The target is a DUF411 domain-containing protein.

Target sequence: MTKHDLSRRTVLALVAGCLASAPLRAAAPVAITVVKDPDCGCCEAWIDILRADGFAVTTQVIDYDALQALKGQSGIPEPMRSCHTARVEGYVIEGHVPPADIRRLLAERPAALGLAVPGMPLGAPGMGPEDQREAYDVHLITADGQTRIFAHYDAA

Starting minibinder: HQEYHFQSRAEAERMYERMYQLYEKYRNGDMLDLLEEMEKAIERGDLEEAGRIARRFMYRYDQLEQ

The predicted pose of the binder on its target:
Amino acid sequence: MTKHDLSRRTVLALVAGCLASAPLRAAAPVAITVVKDPDCGCCEAWIDILRADGFAVTTQVIDYDALQALKGQSGIPEPMRSCHTARVEGYVIEGHVPPADIRRLLAERPAALGLAVPGMPLGAPGMGPEDQREAYDVHLITADGQTRIFAHYDAA
Amino acid sequence: HQEYHFQSRAEAERMYERMYQLYEKYRNGDMLDLLEEMEKAIERGDLEEAGRIARRFMYRYDQLEQ
Repeated sequence: MTKHDLSRRTVLALVAGCLASAPLRAAAPVAITVVKDPDCGCCEAWIDILRADGFAVTTQVIDYDALQALKGQSGIPEPMRSCHTARVEGYVIEGHVPPADIRRLLAERPAALGLAVPGMPLGAPGMGPEDQREAYDVHLITADGQTRIFAHYDAA
Repeated sequence: HQEYHFQSRAEAERMYERMYQLYEKYRNGDMLDLLEEMEKAIERGDLEEAGRIARRFMYRYDQLEQ
């Protein structure tokens, strides 16, 4: 009596239920749209880094003046502006932001406009070799247009 | 790699003029962005930032020369 009940219950439930239902589909890649002007070479290097990190990158090419207008319309403070503007899951990503900081932003989901790396600091992703890096900050742009440091990178 | 340390506004302005002459060879948008940032830094009197911008510009220019 007892042996038959144990055999039937234990064997089938443990093997089939635990493993067959573990549907580890790779999560869809994070989709990011990058807006750039036609002549932005460092933007292309940054895009390549995002793709290598597993982002699904779409590009939109607009002229330089239209891109400057877009930055203003997006609410990006002038001191925070860089060569390209990206959007990901409702956030703005301005400039050469490291992929890890984008992923941290998306994990934390602060109430903010997004992230910026102002200018084109040497050694930021897509802006020359890391062993020549200057010190730079990744800034969080809050809803009121203020900024705070989100991440810091020391000079190499 | 080059370091740029300006002792005066005039020194930074001379570097800006050189950068502009180099820009004209390729007329690259990245270089134009850096020229505009250099001009703003000089206007503010931020000579340290002007030096960093000159370094970024010369790195980009050297890539195009290759």

The target's site consists largely of loops, including a stretch through M120, P121 and L122, with helices contributing residues such as C42 and Y64. All structures and binding effects here are computed, not measured, and may be mistaken.

Each mutant is compared with the parent sequence, the best design so far, and its substitutions carry forward only where stated.

## D33P

Binder D33, in helix 2, hydrogen-bonds to target Y64, touches M120 and lies near the similarly charged D37. What does D33P do?

Prediction: Binding is essentially unchanged. Proline's placement is uncertain, so contacts cannot explain the result.

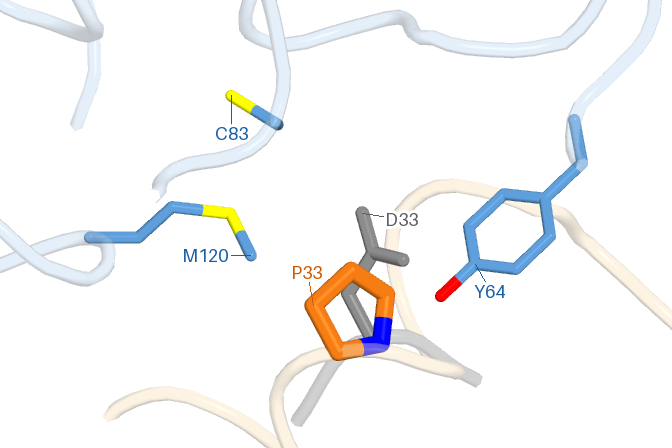
D33P with target Y64, C83 and M120, showing the old side chain in gray, the new in orange and target residues in blue. Here and below, any dashes link polar atoms that lie close in one sampled model; only those that persist from model to model count as bonds in the text.

## R55L

In helix 3, binder R55 rests against target L122 and hydrogen-bonds to the Q132 backbone. How does R55L fare?

Prediction: Binding is reduced. No reliable pose emerges, but leucine's side chain cannot make that hydrogen bond, a plausible cost.

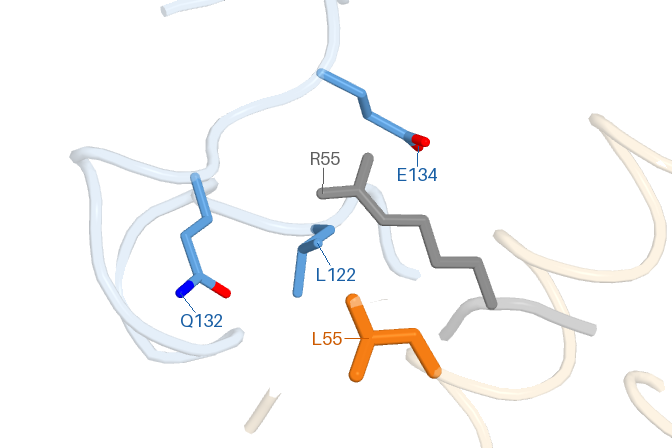
R55L beside target L122, Q132 and E134.

## R56V and Y59N

Also in helix 3, binder R56 touches target M120 and P121, hydrogen-bonds to the M120 backbone and forms a salt bridge with E134. Binder Y59 lies against target L122, G128 and P129. What follows from R56V with Y59N?

Prediction: The pair reduces binding. The new contacts are uncertain. Shorter side chains may leave this loop uncovered, though neither substitution can be singled out.

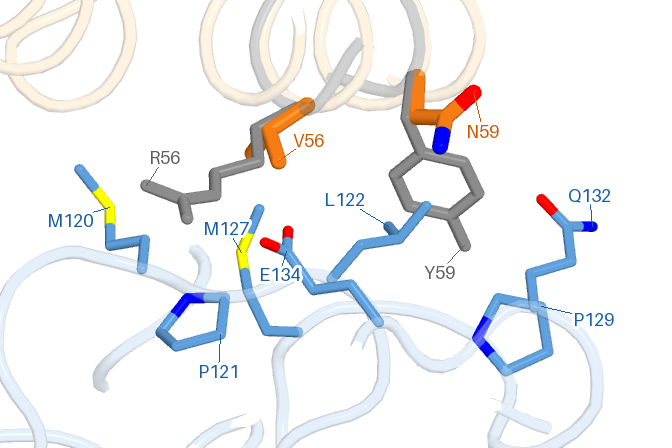
R56V and Y59N laid onto the parent's pose, near target M120, P121, L122, P129 and E134.

## E36D and R55G

Binder E36, in helix 2, hydrogen-bonds to target Y64, while binder R55 meets target L122 and Q132. What happens with E36D plus R55G?

Prediction: Binding is reduced. Neither new residue is placed reliably. Glycine removes a side chain and may loosen the helix, but its effect is not isolated.

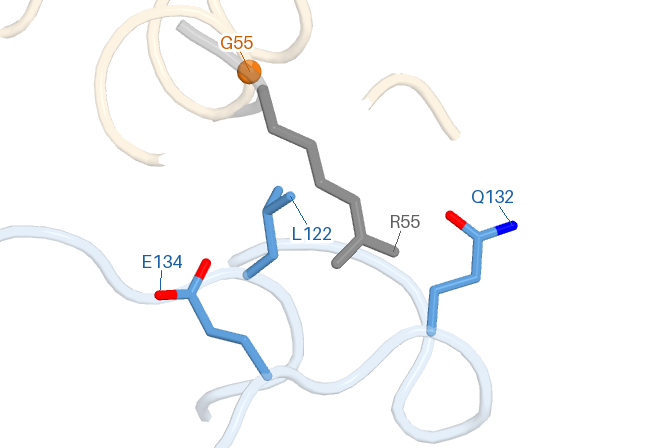
R55G with target L122, Q132 and E134.

## R60L

Binder R60, in helix 3, only grazes target G41. What does R60L do?

Prediction: Binding is greatly improved, and this mutant becomes the parent sequence. Leucine settles against target C42 and M127, whose nonpolar, sulfur-containing side chains probably suit it better than a charged arginine. Elsewhere, binder Y59 gains a hydrogen bond to the target G128 backbone, while binder H1 and R55 let go of target Q132.

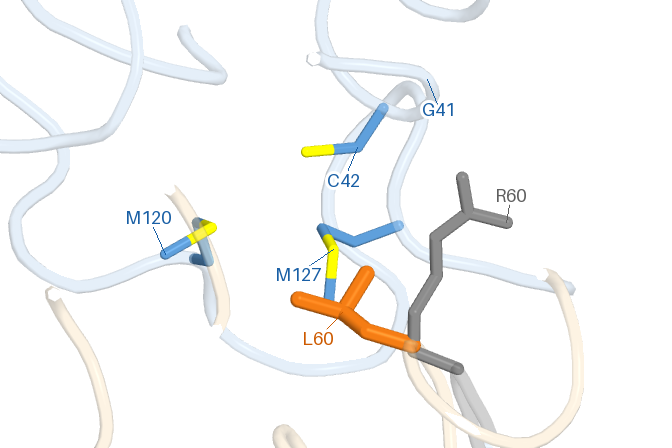
R60L among target G41, C42, M120 and M127.

## E36L and R56K

Binder E36 now just brushes target Y64, and binder R56 contacts target M120, P121 and E134. How do E36L and R56K fare together?

Prediction: This mutant's binding is greatly reduced. Without a dependable pose, this comparison alone cannot divide the loss between them.

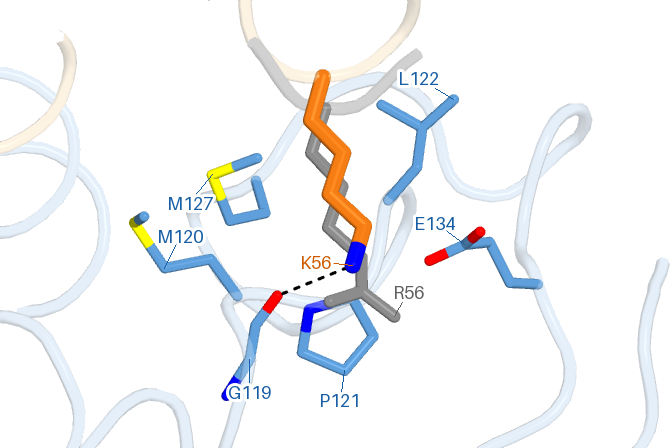
R56K near target M120, P121 and E134.

## L60Y

Binder L60 sits against target C42 and M127. What is the effect of L60Y?

Prediction: Binding is sharply reduced. Tyrosine keeps C42 but touches M120 instead of M127, and binder D30 loses contact with target C40. Like arginine, tyrosine may be too large or polar for this spot.

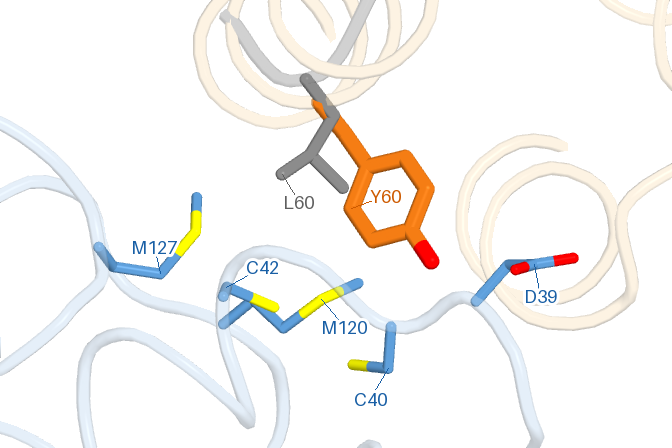
L60Y with target C40, C42, M120 and M127.

## E36S and R56Y

Binder E36 skims target Y64, while binder R56 lies along target M120 and P121 and pairs with E134. What about E36S with R56Y?

Prediction: Together they greatly reduce binding. The geometry is uncertain. Tyrosine cannot form the salt bridge, which may matter, although E36S could also contribute.

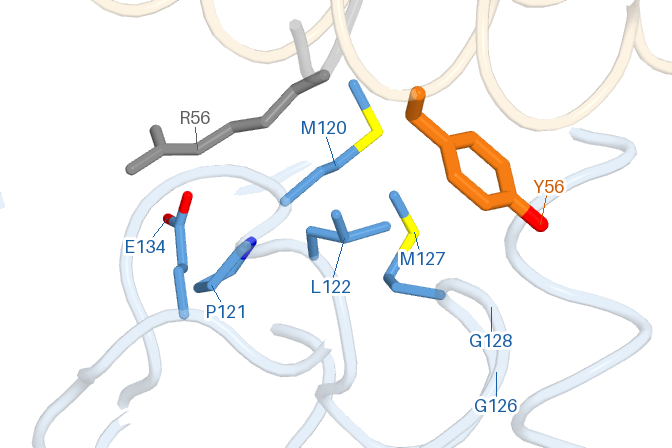
R56Y near target M120, P121, M127 and E134.

## Y59K

Binder Y59 covers target L122, M127 and G128 and hydrogen-bonds to the G128 backbone. How does Y59K compare?

Prediction: Binding is strongly reduced. Lysine finds no well-defined position, and a flexible, charged chain probably replaces a broad ring poorly on this nonpolar surface.

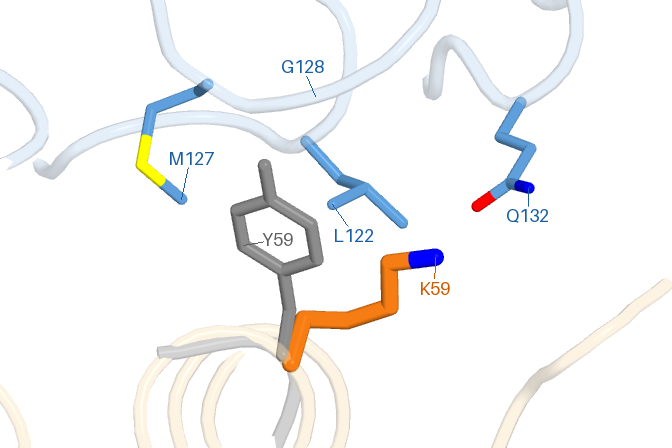
Y59K laid onto the parent's pose, with target L122, M127, G128 and Q132.

## R56K

Binder R56 combines packing against target M120 and P121 with a salt bridge to E134. What does R56K do alone?

Prediction: Binding is greatly reduced, so R56K could account for the earlier loss alongside E36L. Lysine's contacts are unresolved, but positive charge alone seems insufficient. Arginine's flat guanidinium group may supply reach, packing and hydrogen bonding together, as lysine, valine and tyrosine cannot.

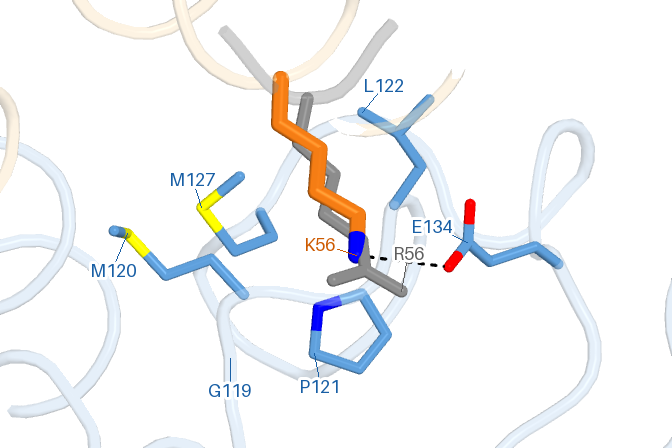
R56K with target G119, M120, P121 and E134.

## H1Q and N28A

In the binder's loops, H1 has no consistent target contact, and N28 hydrogen-bonds to the target D39 backbone. What comes of H1Q with N28A?

Prediction: Binding is improved, and both substitutions enter the parent sequence. Q1 touches target L122 and Q132, and A28 rests on target D39. The backbone of binder G29 gains a hydrogen bond to target D37, and binder D30 no longer crowds that negative charge. Added packing and eased repulsion may both help, but neither substitution can take sole credit.

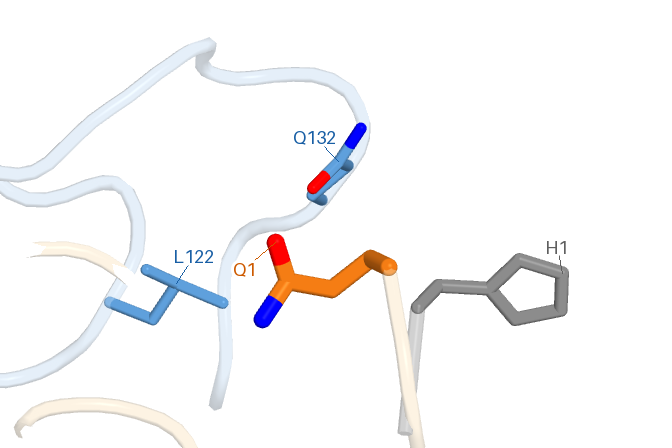
H1Q beside target L122 and Q132.

## D33F

Binder D33 hydrogen-bonds to target Y64 and touches both Y64 and M120. How does D33F fare?

Prediction: Phenylalanine improves binding and is carried forward. Its ring lies against target R81, S82 and M120, and burying this surface probably outweighs the lost hydrogen bond, something the smaller proline may not achieve. Binder G29 and R56 also gain hydrogen bonds to the backbones of target D39 and G119, respectively, though binder L60 leaves target C42.

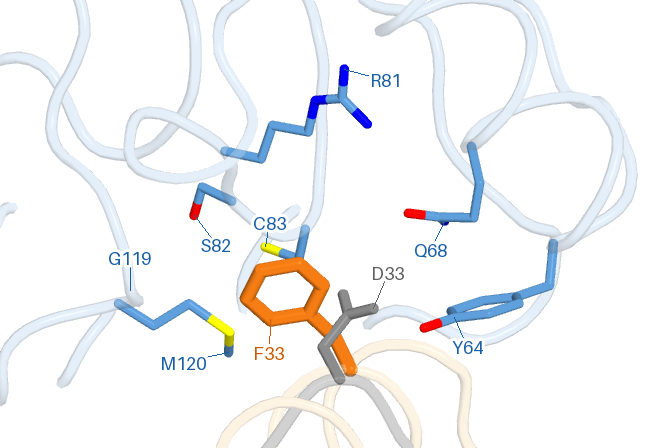
D33F among target Y64, R81, S82 and M120.

## D30N and F33I

In helix 2, binder D30 touches target C40 and C42 and hydrogen-bonds to the G41 and C42 backbones. Binder F33 meets target R81, S82 and M120. What do D30N and F33I do?

Prediction: Binding stays about the same. N30 loses those hydrogen bonds but adds target M120, while I33 contacts target Y64, C83 and M120. New packing may offset the losses, although the separate effects are unknown.

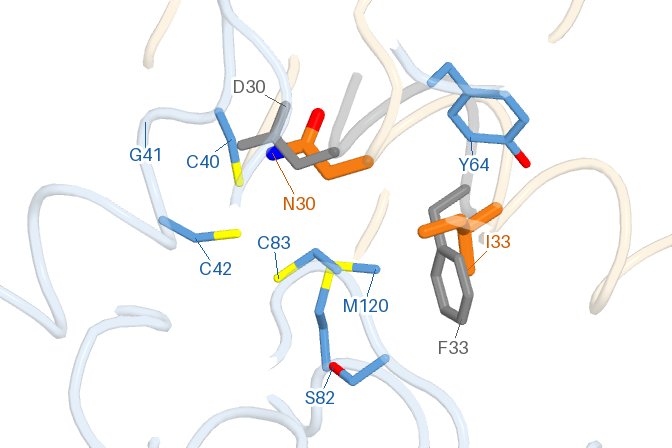
D30N and F33I with target C40, C42, Y64, C83 and M120.

## Q1V

At the binder's N-terminus, Q1 touches target L122 and Q132. What happens with Q1V?

Prediction: Binding is effectively unchanged. Valine keeps both contacts, suggesting that glutamine's amide is dispensable. New hydrogen bonds to target Q132, from the binder's V1 backbone and R55, bring no clear benefit.

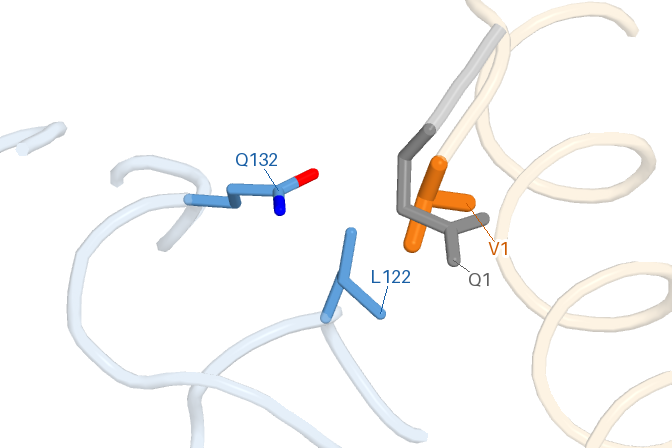
Q1V beside target L122 and Q132.

## E36D and R52K

Binder E36 leans on target Y64 and hydrogen-bonds to it, while binder R52, in helix 3, scarcely reaches target E134. How does E36D with R52K compare?

Prediction: The pair leaves binding roughly unchanged. D36 retains the hydrogen bond and K52 remains peripheral, so these charge-preserving substitutions probably disturb little.

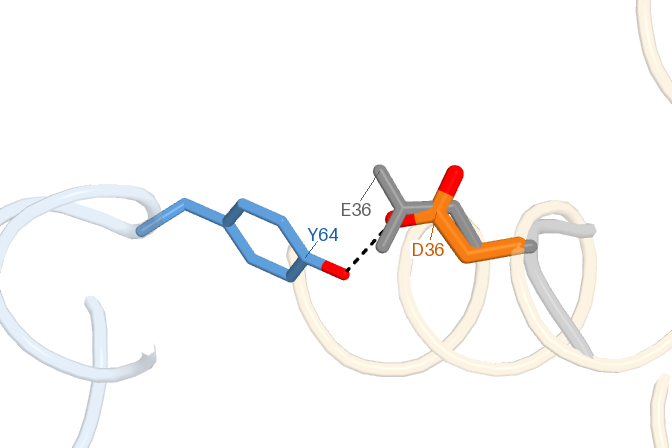
E36D next to target Y64.

## R55N

Binder R55 now touches only target L122. What does R55N do?

Prediction: There is no appreciable change in binding. Asparagine hardly reaches L122. The earlier losses involving this position arose when R55 still hydrogen-bonded to target Q132, so this parent sequence may depend on it less.

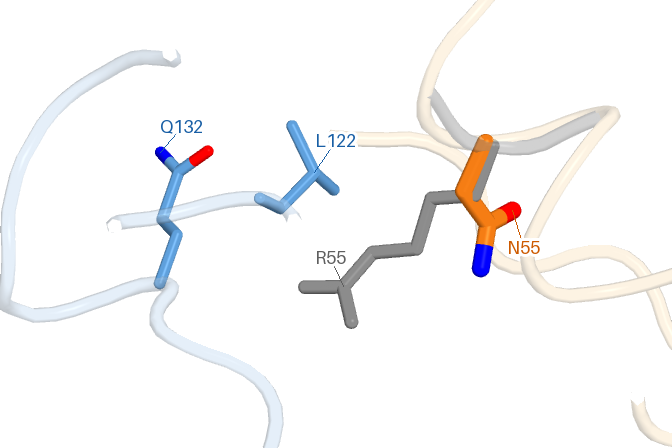
R55N with target L122 and Q132.

## What the target wants

The best design carries H1Q, N28A, D33F and R60L, and its predicted binding is greatly improved over the start.

Final sequence: QQEYHFQSRAEAERMYERMYQLYEKYRAGDMLFLLEEMEKAIERGDLEEAGRIARRFMYLYDQLEQ

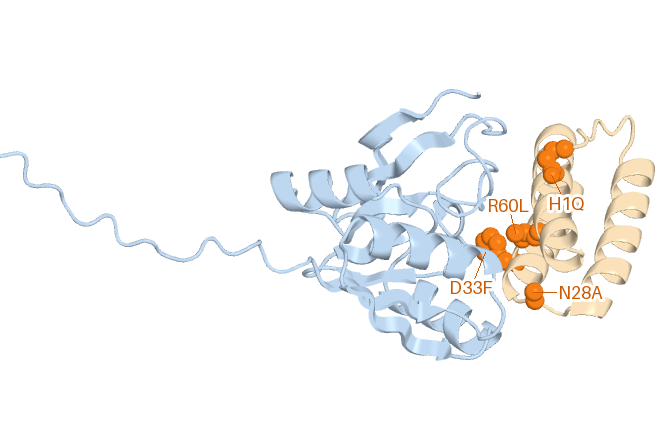
The final complex, with the target pale blue, the binder pale orange and side chains that differ from the start as orange spheres.

The predictions favor a binder whose helix 3 covers the target loop from G119 to G128. That calls for arginine at 56 to pack there and pair with target E134, tyrosine at 59 against target L122, M127 and G128, and a modestly sized nonpolar leucine at 60 against target M127.

In helix 2, they favor a hydrophobic side chain such as phenylalanine at 33 beside target M120. Binder D30 and E36 supply hydrogen bonds, and binder K40 forms a salt bridge with target E78, though their individual worth is untested. Q1 and A28 are favored as a pair, and binder positions 1, 36, 52 and 55 tolerate some change in the final design.

The substitutions to avoid most, by these predictions, are lysine at 56 or 59 and arginine or tyrosine at 60.